# A nanobody against bacterial archease

Target, bacterial archease: MKNFEVLEHTADIGGRVYGRDVIELFLNAAELLYYLAGVKYAGEGKTAKIELTSLTMEELLVKFLNELIYYMEMEKMGGKITRLSIGKKKEGLNLLCEMTGKSISVEREIKAATYHNLRIAEEEKGTFVSEIIFDI

Starting nanobody, numbered sequentially along the chain: QVQLVESGGGLVQAGGSLRLSCAASGSDISRYTMGWYRQAPGKQREVVATSNPRRTTNYADSVKGRFTISRDNDKNTVDLQMNNLKPEDTADYYCRALRREDELNYEMYWGQGTQVTVSS

Predicted structure:
Amino acid sequence: MKNFEVLEHTADIGGRVYGRDVIELFLNAAELLYYLAGVKYAGEGKTAKIELTSLTMEELLVKFLNELIYYMEMEKMGGKITRLSIGKKKEGLNLLCEMTGKSISVEREIKAATYHNLRIAEEEKGTFVSEIIFDI
Amino acid sequence: QVQLVESGGGLVQAGGSLRLSCAASGSDISRYTMGWYRQAPGKQREVVATSNPRRTTNYADSVKGRFTISRDNDKNTVDLQMNNLKPEDTADYYCRALRREDELNYEMYWGQGTQVTVSS
């Protein structure tokens, strides 16, 4: 099973992401983002901790990707996720992410992950799939 | 929190064997699905082998019959015995611990990785 595949459109940039569980889906979505941005690793970076909340898993995925885009744009940082947890709280979902980042440069600026047609679907046999479109 | 430390990587000739070990601390692994993953340069990370809490194992087709995952809950370790190694097995190898309480509650940890190079 592929982790992701790029979907080519004349006006859009994005991909289809796969995972055997939700955690893999999120990790593979991050890899798709880095691939589309053309990330090149340049040196040592910092650790980062991300905490997000949402009402739906789709919203959580978009928020997660937009946090990664923020780090890429404002901190020039991307890297290896060492911890990822997703869990239910009283009124929604919570994500905790720890990342050991590296200094990066990018070939393409990506402005945001979008909610356009965003769904996370579970196909038979426990395969999760999502199509993600980014604004550039 | 779980911390995972891999060891046992190195340089080996094709046809040879290596045993990777993943030592866990911070929590016991008995409730975690443990896995070995690998990533070769320029390729996506892929699953190699998994062992769930009930000791059910799964293997990637490319390693079946050559690799064996084993867990030792008493020692809090999960090992990957790799036999008949091939140049295409060259990769960084990562240990992963995953606990899933239900469809919406996941906890996952990765190790730092250990490099395996198989020379022809």
């Amino acid at each position: 099973m592929k982790n992701f595949e790029v979907l080519e459109h004349t006006a859009d940039i994005g991909g289809r992401v796969y995972g055997r569980d939700v955690i893999e889906l999120f990790l593979n979505a991050a890899e798709l983002l880095y691939y589309l941005a053309g990330v090149k690793y340049a040196g040592e970076g910092k650790t980062a901790k991300i905490e997000l909340t949402s009402l739906t898993m789709e919203e959580l995925l978009v928020k997660f990707l937009n946090e990664l885009i923020y780090y890429m744009e404002m901190e020039k940082m991307g890297g290896k996720i060492t911890r990822l947890s997703i869990g239910k709280k009283k009124e929604g979902l919570n994500l905790l992410c720890e990342m050991t980042g590296k200094s990066i440069s990018v070939e393409r600026e990506i402005k945001a992950a979008t909610y356009h047609n965003l769904r996370i679907a579970e196909e038979e046999k426990g395969t999760f799939v999502s199509e993600i479109i980014f604004d550039i | 929190q779980v911390q995972l430390v891999e060891s046992g990587g190195g340089l080996v000739q094709a046809g040879g064997s290596l045993r990777l070990s993943c030592a866990a601390s911070g929590s016991d692994i008995s409730r975690y699905t443990m896995g070995w993953y690998r990533q070769a340069p320029g390729k996506q990370r892929e699953v190699v082998a998994t062992s769930n809490p009930r000791r059910t194992t799964n293997y990637a087709d490319s390693v079946k019959g050559r690799f064996t995952i084993s867990r030792d809950n008493d020692k809090n370790t999960v090992d990957l015995q790799m036999n008949n190694l091939k140049p295409e097995d060259t990769a960084d190898y990562y240990c992963r611990a995953l606990r899933r309480e239900d469809e919406l509650n996941y906890e996952m940890y990765w190790g730092q990785g250990t490099q395996v190079t198989v020379s022809s």

All structures and effects described here come from a structure prediction model, not from measurement, and may not reflect real binding.

## CDR3 along the target's strand

What do the CDR3 swaps L104E and E107D do to the starting nanobody?

Prediction: Affinity is expected to rise sharply. Leu104 and Glu107 only grazed the target. Now Glu104 forms a salt bridge with the target's Lys88 and Asp107 forms one with its Arg83, which also gains a hydrogen bond from the binder's Tyr109. Well-placed acids plausibly suit these basic residues, though neither swap can be credited alone. This candidate becomes the parent sequence, on which further swaps are made.

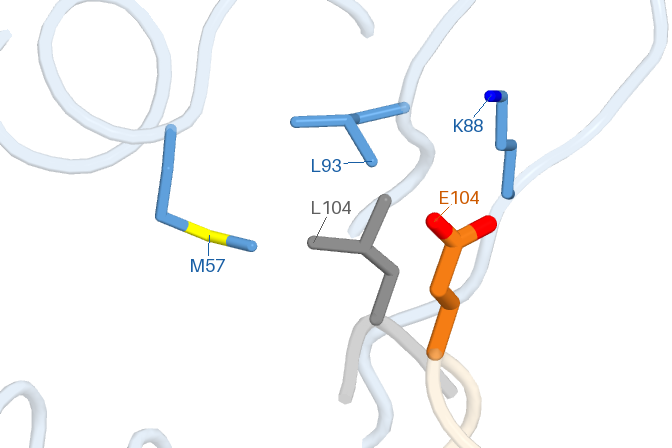
L104E, with the old side chain in gray, the new one in orange, and the target's Met57, Lys88 and Leu93 in blue. In every panel, a dashed line is a polar contact in that particular model; the text goes by what most predictions agree on, which may be fewer bonds.

How does a candidate with D28S in CDR1 and E103Y and Y106F in CDR3 compare?

Prediction: It is a better predicted binder. Phe106 keeps tyrosine's packing on the target's Val22 and Ile23 and its backbone bond with Ile86, adding contact with Asp21 and a backbone hydrogen bond to Ser85. Positions 28 and 103 make no steady contact before or after, so the source of the gain is uncertain. All three swaps join the parent sequence.

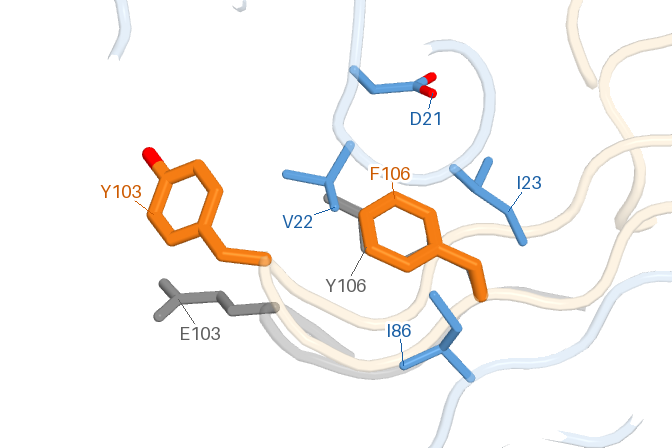
Y106F and E103Y, shown with the target's Asp21, Val22, Ile23 and Ile86.

What follows from R96K, E104N and N105W?

Prediction: Predicted affinity falls steeply, so the parent sequence stays. Lys96 makes a salt bridge with the target's Glu24, which arginine only brushed. However, neutral Asn104 loses the salt bridge to the target's Lys88, and Trp105 trades asparagine's hydrogen bond to the Lys88 backbone for nearby packing. These losses probably outweigh the new charge pair.

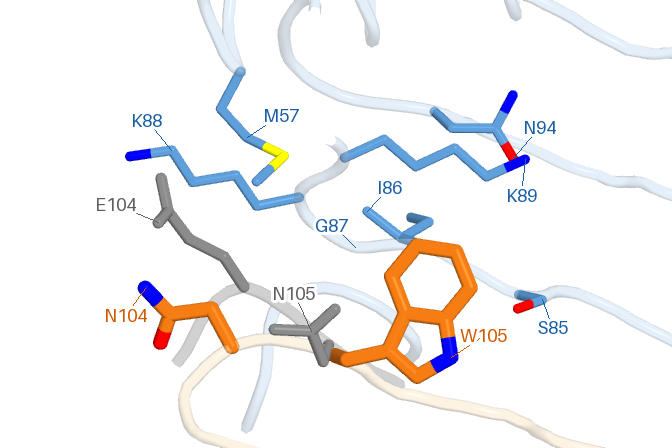
N105W and E104N beside the target's Ile86, Gly87, Lys88 and Asn94.

What if the swaps are E104F, N105D and D107E?

Prediction: They are expected to hurt badly and are dropped. Phe104 packs on the target's Met57, Lys88 and Leu93, as glutamate did, but cannot form a salt bridge. Asp105 loses the bond to the Lys88 backbone. Glu107 rests on the target's Ser85 instead of pairing with Arg83, suggesting that side-chain length matters here as well as charge.

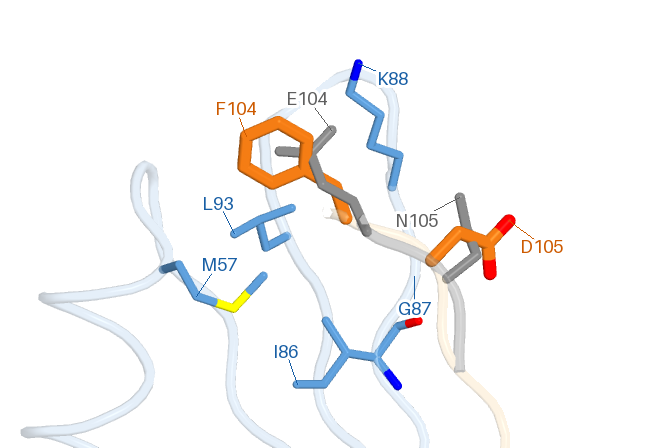
E104F and N105D with the target's Met57, Gly87, Lys88 and Leu93.

How does the pair E104L and F106N fare?

Prediction: This is a far poorer predicted binder and is set aside. Leu104 bonds to the target's Lys88 through the backbone but gives up the salt bridge. Asn106 retains its backbone bonds yet no longer covers the target's Asp21 and Val22, probably being too small and polar to replace a ring.

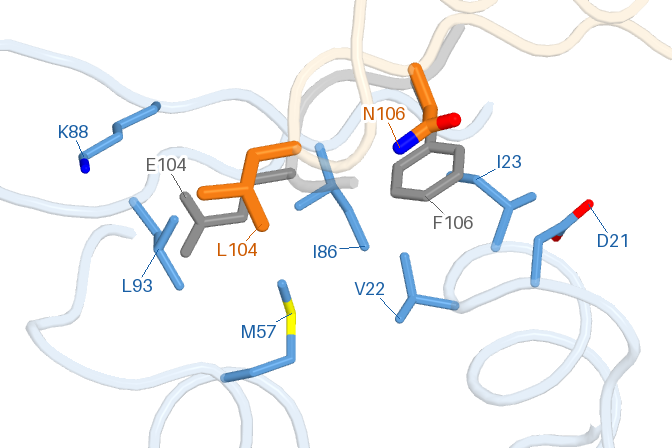
F106N and E104L with the target's Asp21, Val22, Ile23 and Lys88.

What happens with L98H, N105E and D107T?

Prediction: The trio is predicted to diminish binding greatly, and none is kept. His98 and Thr107 gain hydrogen bonds to the target's Asp21 and Ser85, respectively. Meanwhile, the target's Arg83 loses both its salt bridge and its bond with the binder's Tyr109, and Glu105 lacks asparagine's bond to the target's Lys88 backbone. The new bonds appear to be poor compensation.

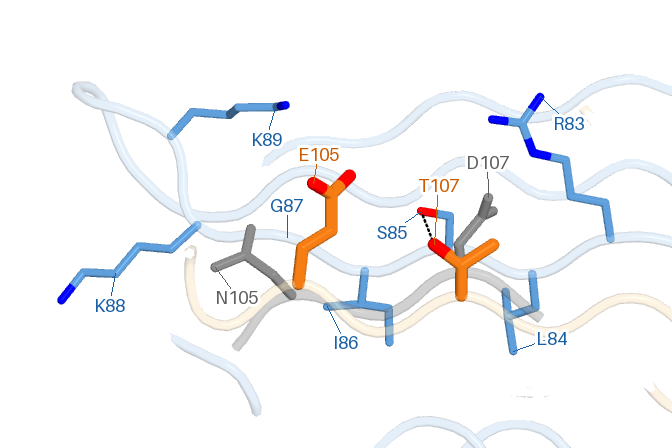
N105E and D107T along the target's Arg83, Ser85, Gly87 and Lys88.

What do N105H and D107S do together?

Prediction: They are expected to hurt severely, leaving the parent sequence unchanged. The swaps remove the residues that engaged the target's Lys88 backbone and Arg83. The model cannot place this candidate reliably, so its new contacts are unknown.

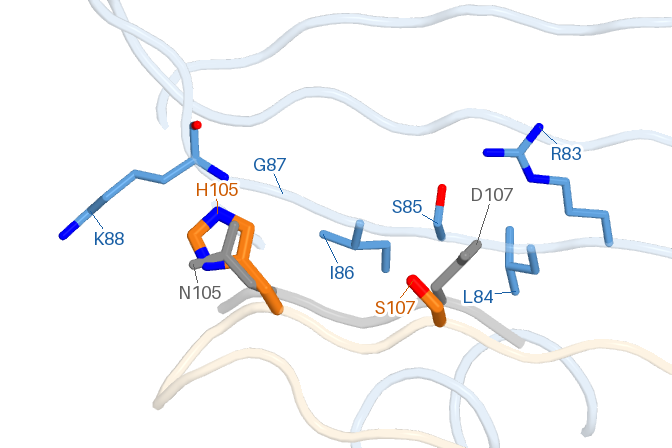
N105H and D107S, shown with the target's strand from Arg83 to Lys88.

## Around the target's Asp21, Val22 and Ile23

What is the effect of R100Q with F106Y?

Prediction: The pair is predicted to boost binding and enters the parent sequence. Gln100, like arginine, only skims the target's Asp21. Tyr106 covers the same patch as phenylalanine but loses the bond to the target's Ser85, while framework Gln112 gains a hydrogen bond to the target's Thr100. The local contacts do not clearly explain the gain. Since improved candidates have exchanged the rings in both directions, either seems acceptable at 106.

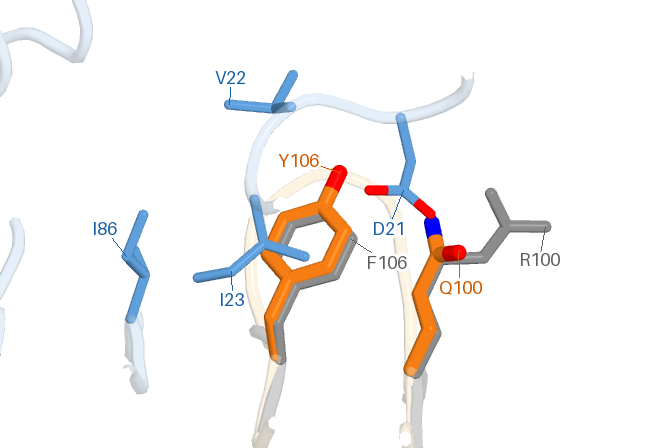
F106Y and R100Q near the target's Asp21, Val22, Ile23 and Ile86.

How do Y106D and Y109W affect the new parent sequence?

Prediction: Predicted affinity drops a long way, and both are discarded. Asp106 loses the ring's packing on the target's Asp21 and Val22, and Trp109 lies on the target's Arg83 without tyrosine's hydrogen bond. The binder's Glu104 and Asn105 also lose their bonds to the target's Lys88, so the disturbance seems to spread along the loop.

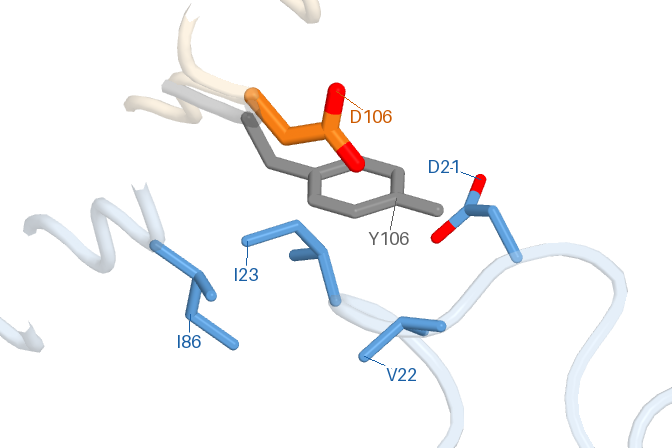
Y106D beside the target's Asp21, Val22, Ile23 and Ile86.

## CDR1 and the early part of CDR3

What comes of placing glycines with R31G and D102G?

Prediction: Predicted binding is essentially unchanged, and the parent sequence is retained. Neither position touches the target steadily before or after, which probably explains the tolerance. The binder's Gln112 loses its bond to the target's Thr100 at no evident cost.

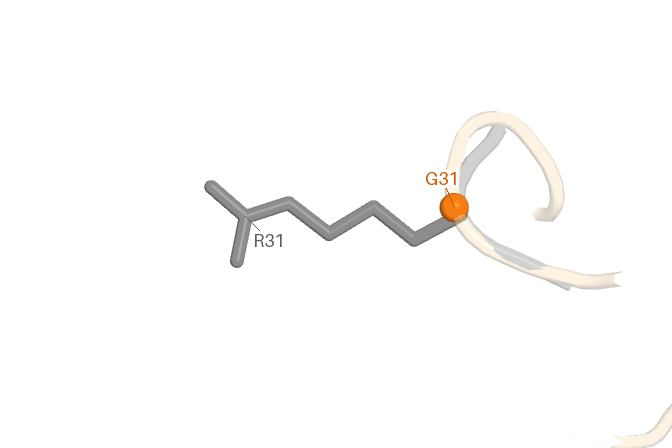
R31G, with no target residue close enough to be drawn.

What about Q100R and Y103E, which restore two starting residues?

Prediction: The result is a much poorer predicted binder, so neither is adopted. In the parent sequence, Tyr103 now packs on the target's Phe128. Glu103 loses this aromatic contact and only grazes the target's Met57, while Arg100 makes no steady contact. The missing ring is a plausible cause, although the two swaps are not separated.

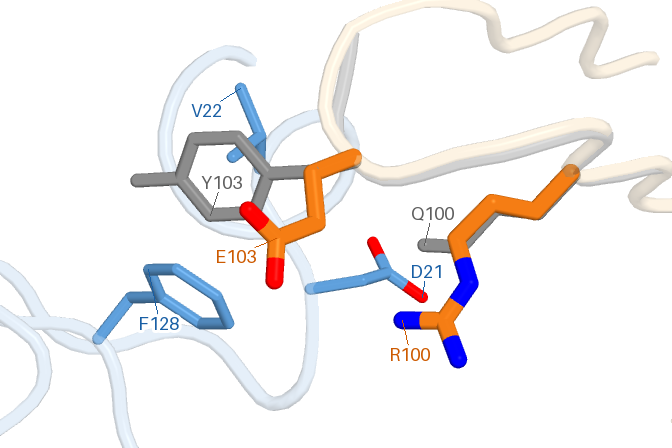
Y103E and Q100R with the target's Asp21, Val22 and Phe128.

How does the binder respond to R96P and L98E?

Prediction: Expected affinity falls markedly, and the swaps are left behind. Both original residues touched the target only lightly. Glu98 brings a negative charge close to the target's Asp21, where repulsion is likely. Pro96 makes no steady contact and may distort the base of the loop; the binder's Met108 also stops packing on the target's Leu84.

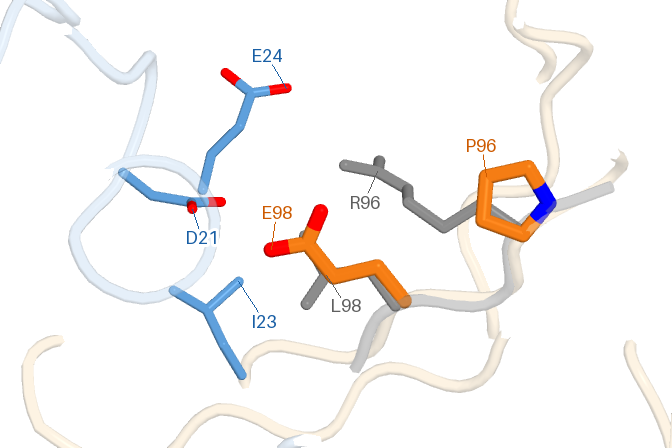
L98E and R96P near the target's Asp21, Ile23 and Glu24.

## CDR3 facing the target's Arg83 to Lys88

What do Y103E, E104D and Y109L change?

Prediction: They are predicted to diminish binding substantially and are not carried forward. Asp104 preserves the salt bridge with the target's Lys88. Glu103, though, loses the packing on the target's Phe128, and Leu109 touches its Arg83 but has no hydroxyl for a hydrogen bond. Removing the two tyrosines may be the larger cost.

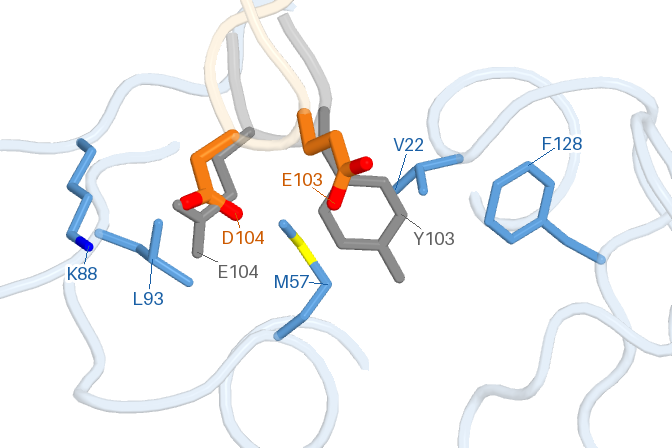
E104D and Y103E with the target's Met57, Lys88, Leu93 and Phe128.

And if E104D is paired with Y106L?

Prediction: This is expected to hurt, though less severely, and the parent sequence stands. The shorter Asp104 still pairs with the target's Lys88 but leaves its Met57. Leu106 packs on the target's Asp21 and Ile23 but misses Val22, and the binder's Asn105 loses its hydrogen bond. Keeping the charge and the hydrophobic character apparently preserves only part of the fit.

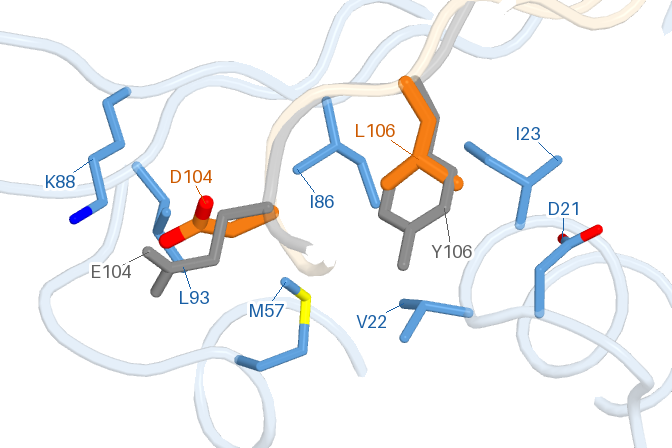
Y106L and E104D with the target's Val22, Ile23, Met57 and Lys88.

How do L98W and Y109Q perform?

Prediction: Predicted affinity falls heavily, and both are dropped. Tryptophan adds bulk where leucine lightly touched the target's Asp21 and Ile23, and glutamine replaces the ring lying on its Arg83. No dependable arrangement of the complex emerges, so contacts cannot show which swap matters.

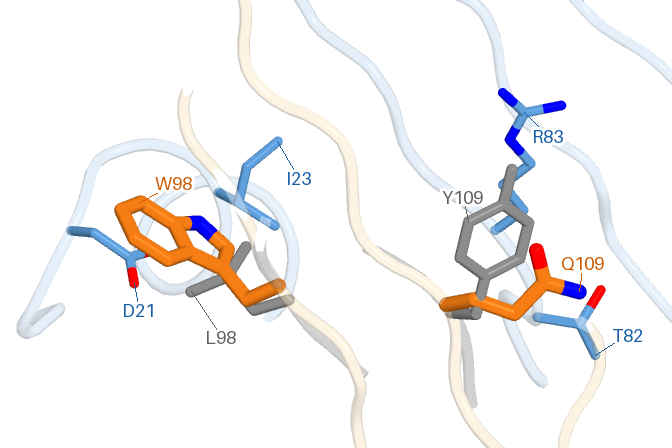
Y109Q and L98W with the target's Asp21, Ile23, Thr82 and Arg83.

What happens when N105R and Y109D introduce charges?

Prediction: The candidate is a far poorer predicted binder and is not kept. Arg105 might be repelled by the target's Lys88, and Asp109 could not stack on its Arg83 as tyrosine did. Both ideas are tentative because the binder's placement is uncertain.

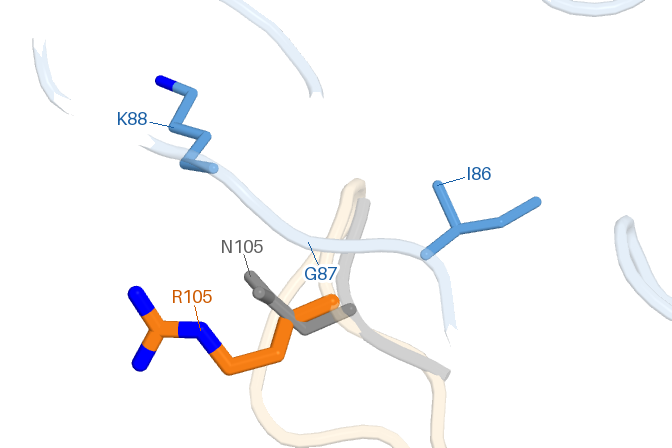
N105R beside the target's Ile86, Gly87 and Lys88.

What is the effect of E104Y, Y106F and M108E?

Prediction: Together they are expected to hurt considerably, and the parent sequence remains. Phe106 maintains the ring's contacts, but Tyr104 gives up the salt bridge to the target's Lys88. Glu108 keeps its backbone bond with the target's Leu84 while losing methionine's packing on Leu27 and Leu84. An acid probably suits that hydrophobic patch poorly.

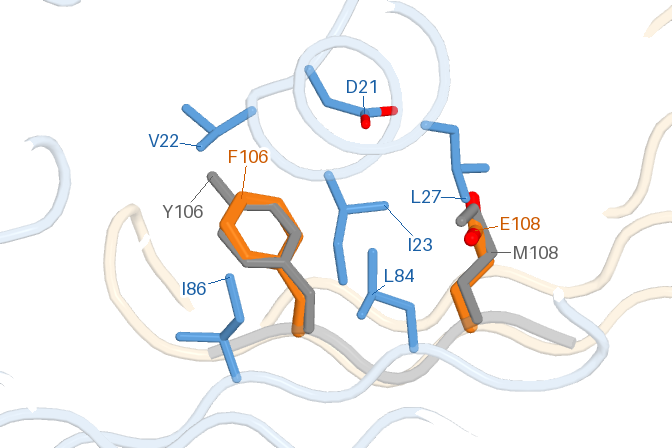
Y106F and M108E with the target's Val22, Ile23, Leu27 and Leu84.

What do L98Y and N105P do?

Prediction: They are predicted to diminish binding sharply and are discarded. Tyr98 is bulkier than leucine, while Pro105 lacks the amide side chain of asparagine, which bonded to the target's Lys88 backbone, and may bend the loop. The model finds no reliable placement, so the cause remains open.

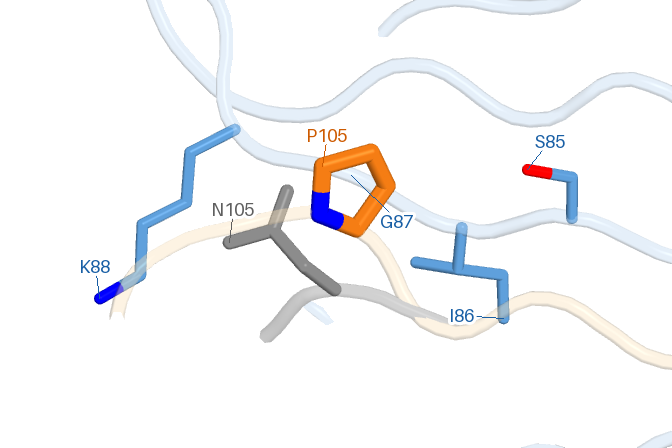
N105P beside the target's Ser85, Ile86, Gly87 and Lys88.

## What this target wants

The best candidate is the parent sequence formed by R100Q and F106Y: QVQLVESGGGLVQAGGSLRLSCAASGSSISRYTMGWYRQAPGKQREVVATSNPRRTTNYADSVKGRFTISRDNDKNTVDLQMNNLKPEDTADYYCRALRQEDYENYDMYWGQGTQVTVSS

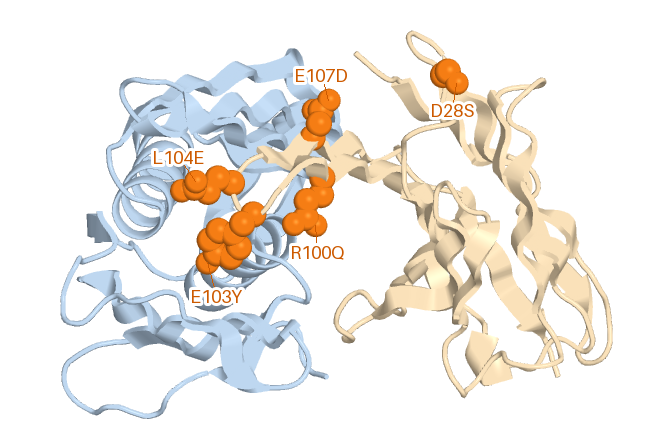
The whole final complex, with the target in pale blue, the binder in pale orange and side chains that differ from the start as orange spheres.

This design carries D28S, R100Q, E103Y, L104E and E107D, with position 106 back at tyrosine. It is a far better predicted binder than the start, and its interface is modelled with confidence. Because swaps always came in groups, the preferences at single positions are inferences.

The predictions favor a binder that runs along the target's strand, with the backbones of Tyr106, Met108 and Trp110 bonded to the target's Ile86, Leu84 and Thr82. They favor acids at 104 and 107, ideally glutamate for the target's Lys88 and aspartate for its Arg83. Asparagine suits 105, bonding to the Lys88 backbone, and tyrosine suits 109, packing on and bonding to Arg83.

The favored packing comes from an aromatic ring at 106 over the target's Val22 and Ile23, methionine at 108 against its Ile23, Leu27 and Leu84, and probably tyrosine at 103 on its Phe128. Framework Gln44, Arg45 and Val47, never varied, add contacts around the target's Asn3, Phe4 and Arg20.

The predictions disfavor removing the acid at 104 or 107, replacing Asn105 or Tyr109, and putting small polar or acidic side chains at 106 or an acid at 103 or 108. They also argue against acidic or bulky residues at 98, near the target's Asp21.